Student: The target is 2-hydroxychromene-2-carboxylate isomerase from Actinomycetota: MAATLYFDLGSPYVYLAVERLARFDLGDVRLRPVSLGALFKYTGRSSWGLGPDREGGMAEVERRAAEYGLPPVRWPEGWPGNYLRANRACVAAEEAGRLEPFVTTALRLAFVEGADLGGEEAYLEAARLVGLDPEAVRVRIEEQELKDRLREYTDAAHASGVVGVPTVQVGETLFWGDDRLEAAAAAANSSNKGEN

The starting binder is a nanobody: QVQLQESGGGLVQAGDSLRLSCTTSGSTSGIYEMGWFRQAPGEEREFGASIFVFGNTNYADSVKGRFTISRDNAKNTVYLQMNSLKAEDTAVYYCAASLPLRIRPLYYFDYWGQGTQVTVSS

The two are predicted to dock like this:
């Protein structure tokens, strides 16, 4: 059964999930960019990075990164910021058939090297590294069609019950969190049981 | 394709310094990480140091404080400055590069050089 991973490049938990994807038999995973800021607005929530849970949340991300064998997290200065343009760059990368390497590269620039994906330098460098033309990406992400498409992706995800990222969808079941990949893989494999 | 060419190896005495170079050629624009590994006789290849595209560096504990990795993007060259060399540093040193073409584990390296011998005598 195919799975969809909903993500926003500003999320450190998305970074943790993406780095672990290959460890699980989820089949081909469709990556779908959404706006976490819009999801927060729709659900009346706010980022833990802007509230009293910031220090504890950052420590937990760092603890999980170490547990997973990843480099020490280097937090972007000014995190969390506005990642709408970076997420639209994901849509542009999708159009060019480079979404998976673009997402992985951008998250590593952000959370391994501390680059600010709210600024164009970081997400355009991710584009260049994966073989996209940075200037074409800069132009494309400001076009109304791409703005509308990210909004449509976000609204469709929310209509399916997605309220946060990372969320893996297997059929109609949602698994919210980087620590739910095991359960998502089990669900994907159990749906194949009855086809013998 | 990326080609890697190491240079600067040789025979030195304990306490000496040596600088290794790794020049890259071919399709180098997508290189995300460059690293140095080493392999002593009869041992497995061991991570030494790496440098990421924005300059973040990592070092194995065995070389921290003695080795420094650096990059000259204009020359497509990565350096390993090795100071206070010990007999235990005797190994073949390999340059490696990784590209972000697929989801891969961090520290996975796609391309390797032929290696350069470093021998430290007492």
């Amino acid at each position: 059964m195919a799975a969809t991973l909903y993500f926003d490049l500003g999320s450190p938990y998305v970074y943790l999930a993406v780095e672990r994807l290959a460890r699980f038999d989820l089949g081909d995973v469709r990556l779908r960019p959404v706006s976490l800021g819009a999801l927060f607005k729709y659900t009346g929530r706010s980022s833990w990075g802007l509230g009293p849970d910031r220090e504890g949340g950052m420590a937990e991300v760092e603890r999980r990164a170490a547990e997973y064998g990843l480099p020490p997290v280097r937090w972007p200065e000014g995190w969390p910021g506005n990642y709408l343009r970076a997420n639209r760059a994901c849509v542009a990368a999708e159009e060019a058939g480079r979404l998976e390497p673009f997402v992985t590269t951008a998250l590593r620039l952000a959370f391994v090297e501390g680059a600010d994906l709210g600024g164009e330098e970081a997400y355009l460098e991710a584009a260049r590294l994966v073989g996209l033309d940075p200037e074409a990406v800069r132009v494309r992400i400001e076009e109304q069609e791409l703005k509308d498409r990210l909004r449509e992706y976000t609204d469709a995800a929310h209509a399916s019950g997605v309220v946060g990222v990372p969320t893996v969808q297997v059929g109609e079941t949602l698994f919210w969190g980087d620590d739910r990949l095991e359960a998502a893989a089990a669900a994907a494999n159990s749906s194949n049981k009855g086809e013998n | 394709q990326v080609q890697l060419q190491e240079s600067g190896g040789g025979l030195v005495q304990a306490g000496d310094s040596l600088r290794l170079s790794c020049t890259t050629s071919g399709s180098t624009s997508g290189i995300y990480e460059m690293g140095w590994f080493r392999q002593a006789p009869g041992e497995e290849r061991e991570f030494g140091a790496s440098i990421f595209v924005f300059g973040n560096t990592n070092y194995a504990d065995s070389v921290k404080g003695r080795f420094t990795i650096s990059r000259d993007n204009a020359k497509n060259t990565v350096y390993l400055q090795m100071n206070s060399l010990k007999a235990e540093d005797t190994a073949v040193y390999y340059c490696a590069a990784s590209l972000p073409l697929r989801i891969r584990p961090l520290y996975y390296f796609d391309y390797w050089g032929q290696g350069t011998q470093v021998t430290v005598s007492s």

How does it sit?

Tutor: All structures and binding effects here are computed rather than measured, and numbering is sequential along each chain, not by antibody convention. The nanobody lies mostly against helices. CDR1 reaches the target's Arg108 and Arg128, CDR2 gathers around its Glu113, and CDR3 stretches from its Leu129 and Val130 across to Glu19 and a loop residue, Pro71.

Student: What do the binder substitutions R102G and L106I in CDR3 do?

Tutor: Arg102 has no lasting contact, while Leu106 rests against the target's Glu19, Pro71 and Arg108. Computed binding goes up, making this mutant the current lead. Ile106 keeps Pro71 and Arg108, Gly102 skims the surface, and the binder's Ile103 gains the target's Leu21. Glycine's flexibility or isoleucine's shape may help the loop settle.

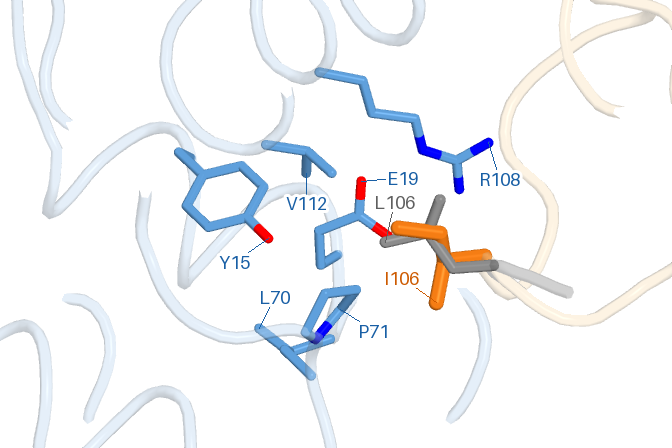
L106I near the target's Glu19, Pro71 and Arg108, with the old side chain gray, the new one orange and target residues blue. These views use one predicted model apiece and draw its polar contacts as dashes; the description keeps to bonds found in a majority of the models.

Student: And F54L with S98A?

Tutor: Phe54 in CDR2 touches the target's Leu109, Glu113, Ala115 and Glu125; Ser98 in CDR3 holds nothing. The pair is predicted to be helpful and joins the current lead. Leu54 retains Leu109 and Glu113, including the backbone hydrogen bond to Glu113, and Ala98 makes no contact either. The smaller hydrophobe may fit better, but the contacts don't explain the gain.

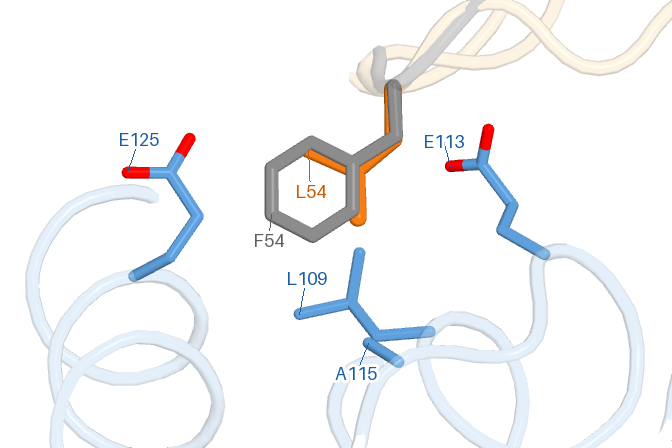
F54L beside the target's Leu109, Glu113, Ala115 and Glu125.

Student: What about G102I and P105I?

Tutor: In CDR3, Gly102 grazes the target's Glu100, Pro101 and Thr104, and Pro105 lies against its Ala22. Computed binding goes down sharply. Both isoleucines make only faint contact. Despite new contacts elsewhere, the binder's Ile106 loses Pro71 and Arg108, and its Arg104 loses a backbone hydrogen bond to Arg108. Glycine and proline have unusual backbone preferences, so replacing them probably reshapes the loop.

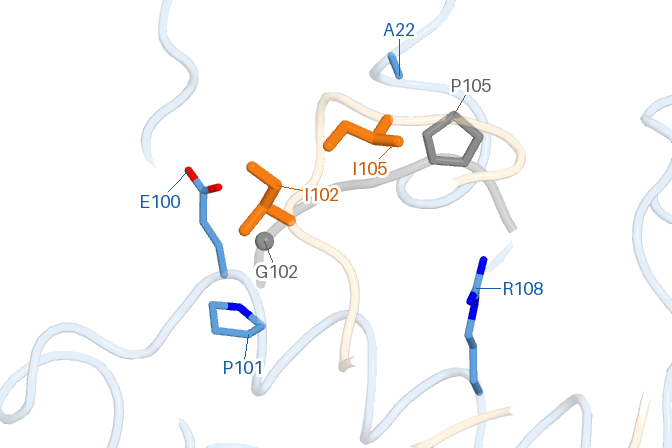
G102I and P105I with the target's Ala22, Glu100, Pro101 and Arg108.

Student: Suppose we take G30M and I103Q.

Tutor: Gly30 in CDR1 brushes the target's Leu129, and Ile103 nestles against its Leu21, Leu31 and Glu100. This mutant is expected to reduce affinity. Met30 reaches Leu129 and Val130, and Gln103 hydrogen-bonds to Glu100 but leaves both leucines, while the binder's Pro105 loses Ala22. The new bonding may not repay the lost hydrophobic contact, though methionine could also contribute.

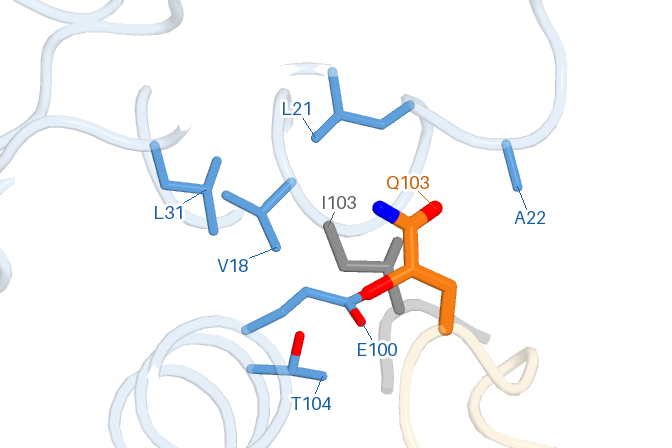
I103Q among the target's Leu21, Ala22, Leu31 and Glu100.

Student: How do S29E and I106Y fare?

Tutor: The backbone of Ser29 in CDR1 bonds to the target's Arg128, and Ile106 leans on Pro71 and Arg108. The pair is predicted to be harmless, without displacing the current lead. Glu29 preserves the backbone bond. Tyr106 finds no stable contact and the binder's Arg104 loses its bond, but its Tyr32 gains Leu109 and its Phe52 gains Pro71, perhaps compensating.

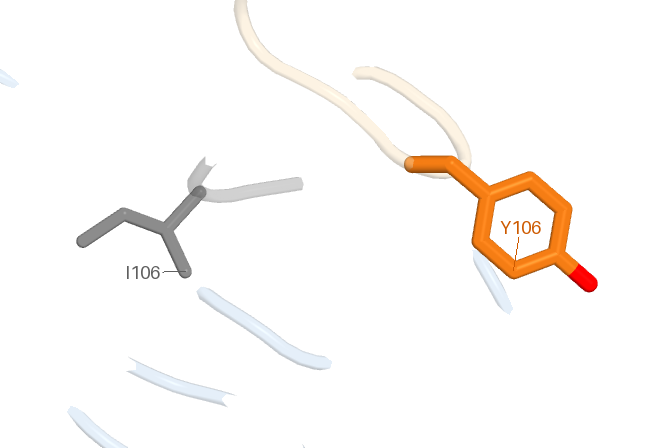
I106Y, with the old binder laid onto the new pose and no target residue near enough to draw.

Student: What happens with F52D and P100G?

Tutor: Phe52 in CDR2 covers the target's Val112 and Glu113, and Pro100 in CDR3 meets its Val130. These substitutions are predicted to diminish binding greatly. The mutant has no reliable placement, so its contacts are unknown. Aspartate would bring negative charge near Glu113, and glycine would remove a rigid nonpolar ring; either could be responsible.

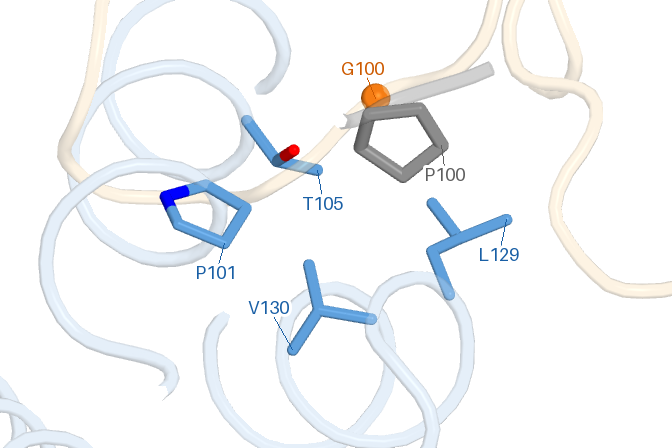
P100G laid onto the earlier pose, near the target's Pro101, Thr105, Leu129 and Val130.

Student: And Y32Q together with I106D?

Tutor: Tyr32 in CDR1 lies against the target's Arg108 and hydrogen-bonds to it, while Ile106 touches Arg108 and Pro71. The combination is predicted to be very harmful. The binder shifts: Gln32 touches Thr105 and Arg108 without the bond, and Asp106 holds nothing. The binder's Arg104 loses its bond too, and its Tyr107 leaves Pro71. Aspartate may suit the nonpolar proline surface poorly, even with an arginine nearby.

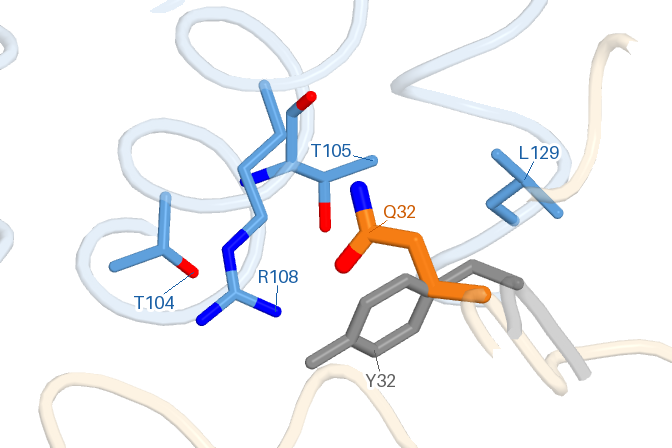
Y32Q near the target's Thr104, Thr105, Arg108 and Leu129.

Student: What if G102R and I106L restore the original residues?

Tutor: Gly102 sits lightly by the target's Glu100, Pro101 and Thr104, and Ile106 by Pro71 and Arg108. Computed binding goes down steeply. Leu106 keeps the same partners and Arg102 only grazes the surface, so contacts offer little explanation. This agrees with the first mutant, again without separating the two positions.

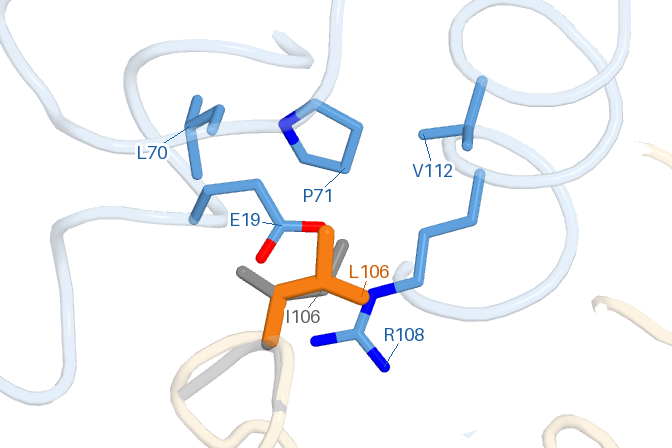
I106L beside the target's Glu19, Pro71 and Arg108.

Student: How about L54N and N58L in CDR2?

Tutor: Leu54 contacts the target's Leu109 and Glu113, and Asn58 just reaches its Pro71 and Pro72. The mutant is expected to reduce affinity severely, and no dependable bound arrangement emerges. Asparagine is plausibly too polar to cover Leu109, although Leu58 may share the blame.

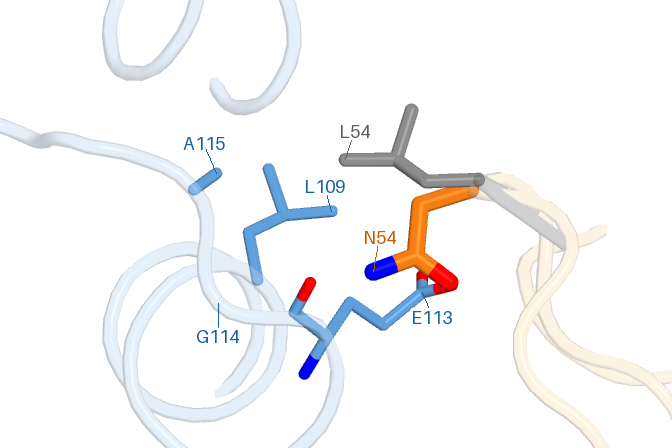
L54N laid onto the earlier pose, by the target's Leu109, Glu113 and Ala115.

Student: What do E33Q and Y107F do?

Tutor: Glu33 in CDR1 has no regular partner, and Tyr107 in CDR3 rests on the target's Pro71. They are predicted to boost binding, and both enter the current lead. Phe107 stays on Pro71, Gln33 remains unengaged, and the binder's Ile106 gains Glu19. Shedding a hydroxyl beside proline could help, as could removing a negative charge near a glutamate-rich surface.

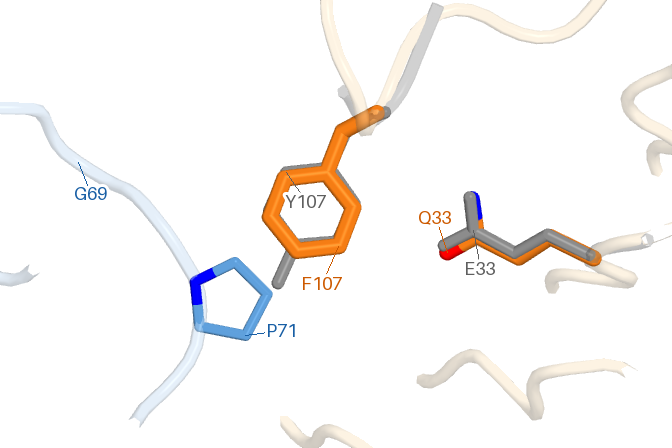
Y107F and E33Q with the target's Gly69 and Pro71.

Student: And G30M paired with Y32K?

Tutor: Gly30 lightly touches the target's Leu129, and Tyr32 hydrogen-bonds to its Arg108. This pairing is predicted to be harmful. Met30 again meets Leu129 and Val130, and contacts appear elsewhere, but Lys32 puts positive charge beside Arg108. Repulsion is a likely cause, though both mutants carrying Met30 fall behind, so it remains suspect.

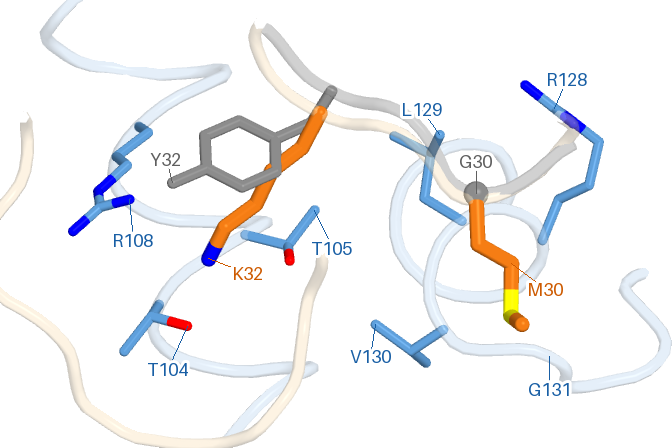
Y32K and G30M near the target's Arg108, Leu129 and Val130.

Student: What comes of Q33R and N58Y?

Tutor: Gln33 has no persistent contact, and Asn58 skirts the target's Pro71 and Pro72. Computed binding goes down. Tyr58 settles against both prolines, while Arg33 finds no partner. The contacts don't account for the decline, a reminder that touching more surface need not help.

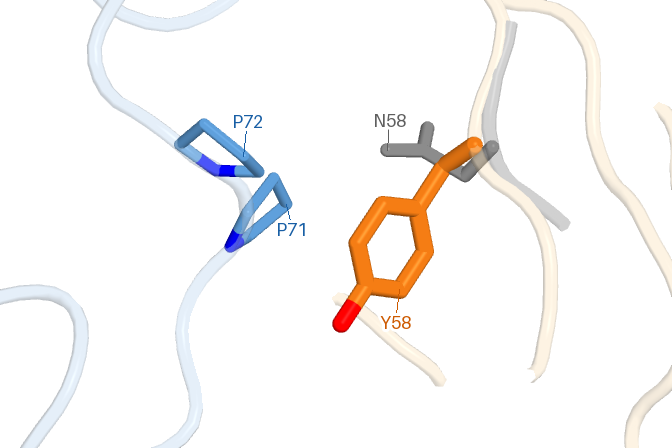
N58Y beside the target's Pro71 and Pro72.

Student: What about P100Y and R104Y?

Tutor: Pro100 sits against the target's Val130, and Arg104 bonds through its backbone to Arg108. The mutant is predicted to diminish binding substantially. Tyr104 keeps that bond, but Tyr100 makes only glancing contacts, and the binder's Ile103 and Ile106 lose Leu21 and Glu19 respectively. Losing proline's rigidity may unsettle CDR3.

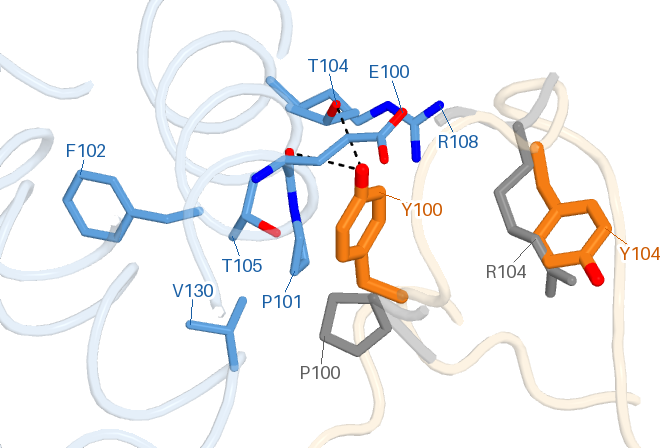
P100Y and R104Y with the target's Pro101, Thr105, Arg108 and Val130.

Student: And R104Y with S29N?

Tutor: Ser29 and Arg104 make backbone bonds to the target's Arg128 and Arg108 respectively. Computed binding is about unchanged, so the current lead stays. Asn29 loses its bond and merely brushes Leu129, Tyr104 keeps its own, and the binder's Asn56 and Gly102 gain bonds to Arg74 and Thr104. Tyrosine seems tolerated at 104, which points toward P100Y as the previous mutant's problem.

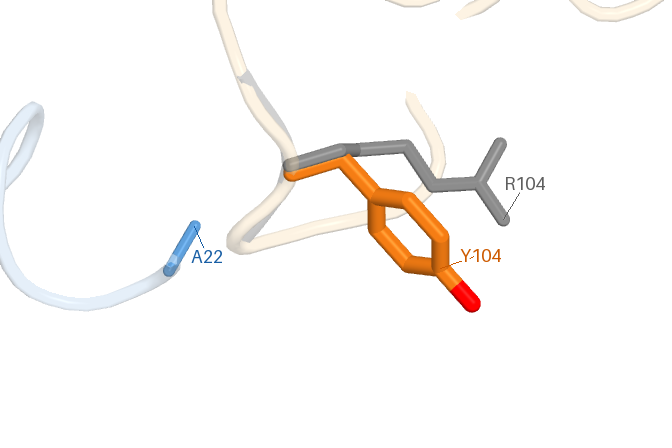
R104Y near the target's Ala22.

Student: How do V53N and L54H turn out?

Tutor: Both CDR2 residues bond through their backbones to the target's Glu113; Val53 also touches Leu129, and Leu54 touches Leu109. The substitutions are expected to reduce affinity. His54 gains a hydrogen bond to Glu125, but both leucine contacts vanish, and the binder's Gly55 and Asn56 lose their backbone bonds to Glu113. The hydrophobic pair probably holds this turn in place.

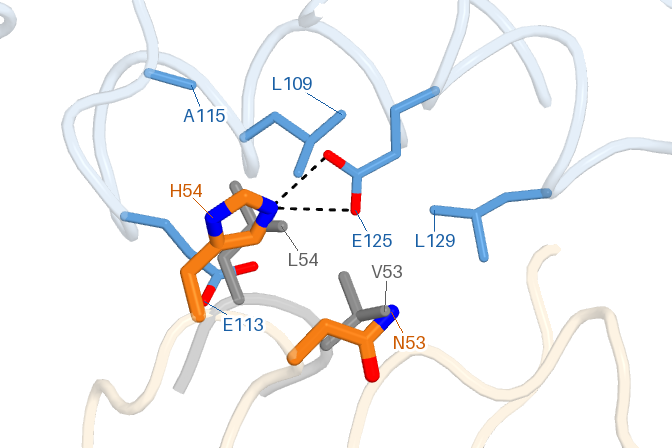
L54H and V53N among the target's Leu109, Glu113, Glu125 and Leu129.

Student: Which design is best overall?

Tutor: The one carrying E33Q, F54L, S98A, R102G, L106I and Y107F. Its interface is confidently modelled, and its predicted binding is far better than the starting design's: QVQLQESGGGLVQAGDSLRLSCTTSGSTSGIYQMGWFRQAPGEEREFGASIFVLGNTNYADSVKGRFTISRDNAKNTVYLQMNSLKAEDTAVYYCAAALPLGIRPIFYFDYWGQGTQVTVSS

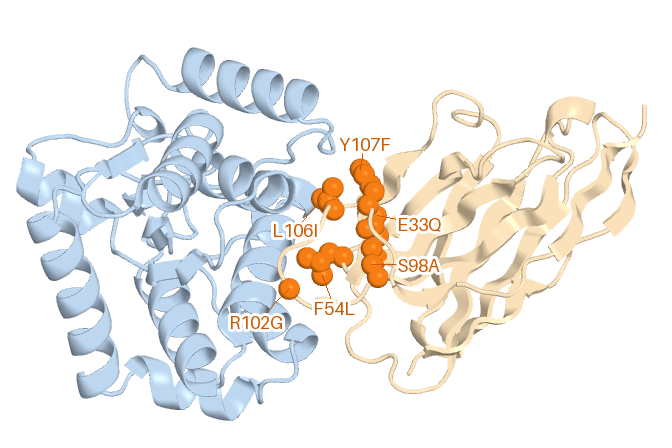
The final complex, with the target pale blue, the binder pale orange and side chains that differ from the start as orange spheres.

Student: So what does this target want from a binder?

Tutor: The predictions favor nonpolar side chains around well-placed backbone hydrogen bonds. In CDR2, the backbone from 53 to 56 grips the target's Glu113, while Phe52, Val53 and Leu54 cover its Val112, Leu129 and Leu109. The binder's Tyr32 and the backbone at 104 hold the target's Arg108. In CDR3, the predictions favor Pro100, Gly102 and Pro105, probably for loop shape, Ile103 against the target's Leu21, and Ile106 and Phe107 against its Pro71. Binder positions 29 and 104 appear more forgiving.

They argue against positive charge at 32, aspartate at 52 or 106, polar replacements at 53, 54 or 103, and bulk at 100 or 102. Because every substitution comes paired with another, these single-position preferences remain inferences.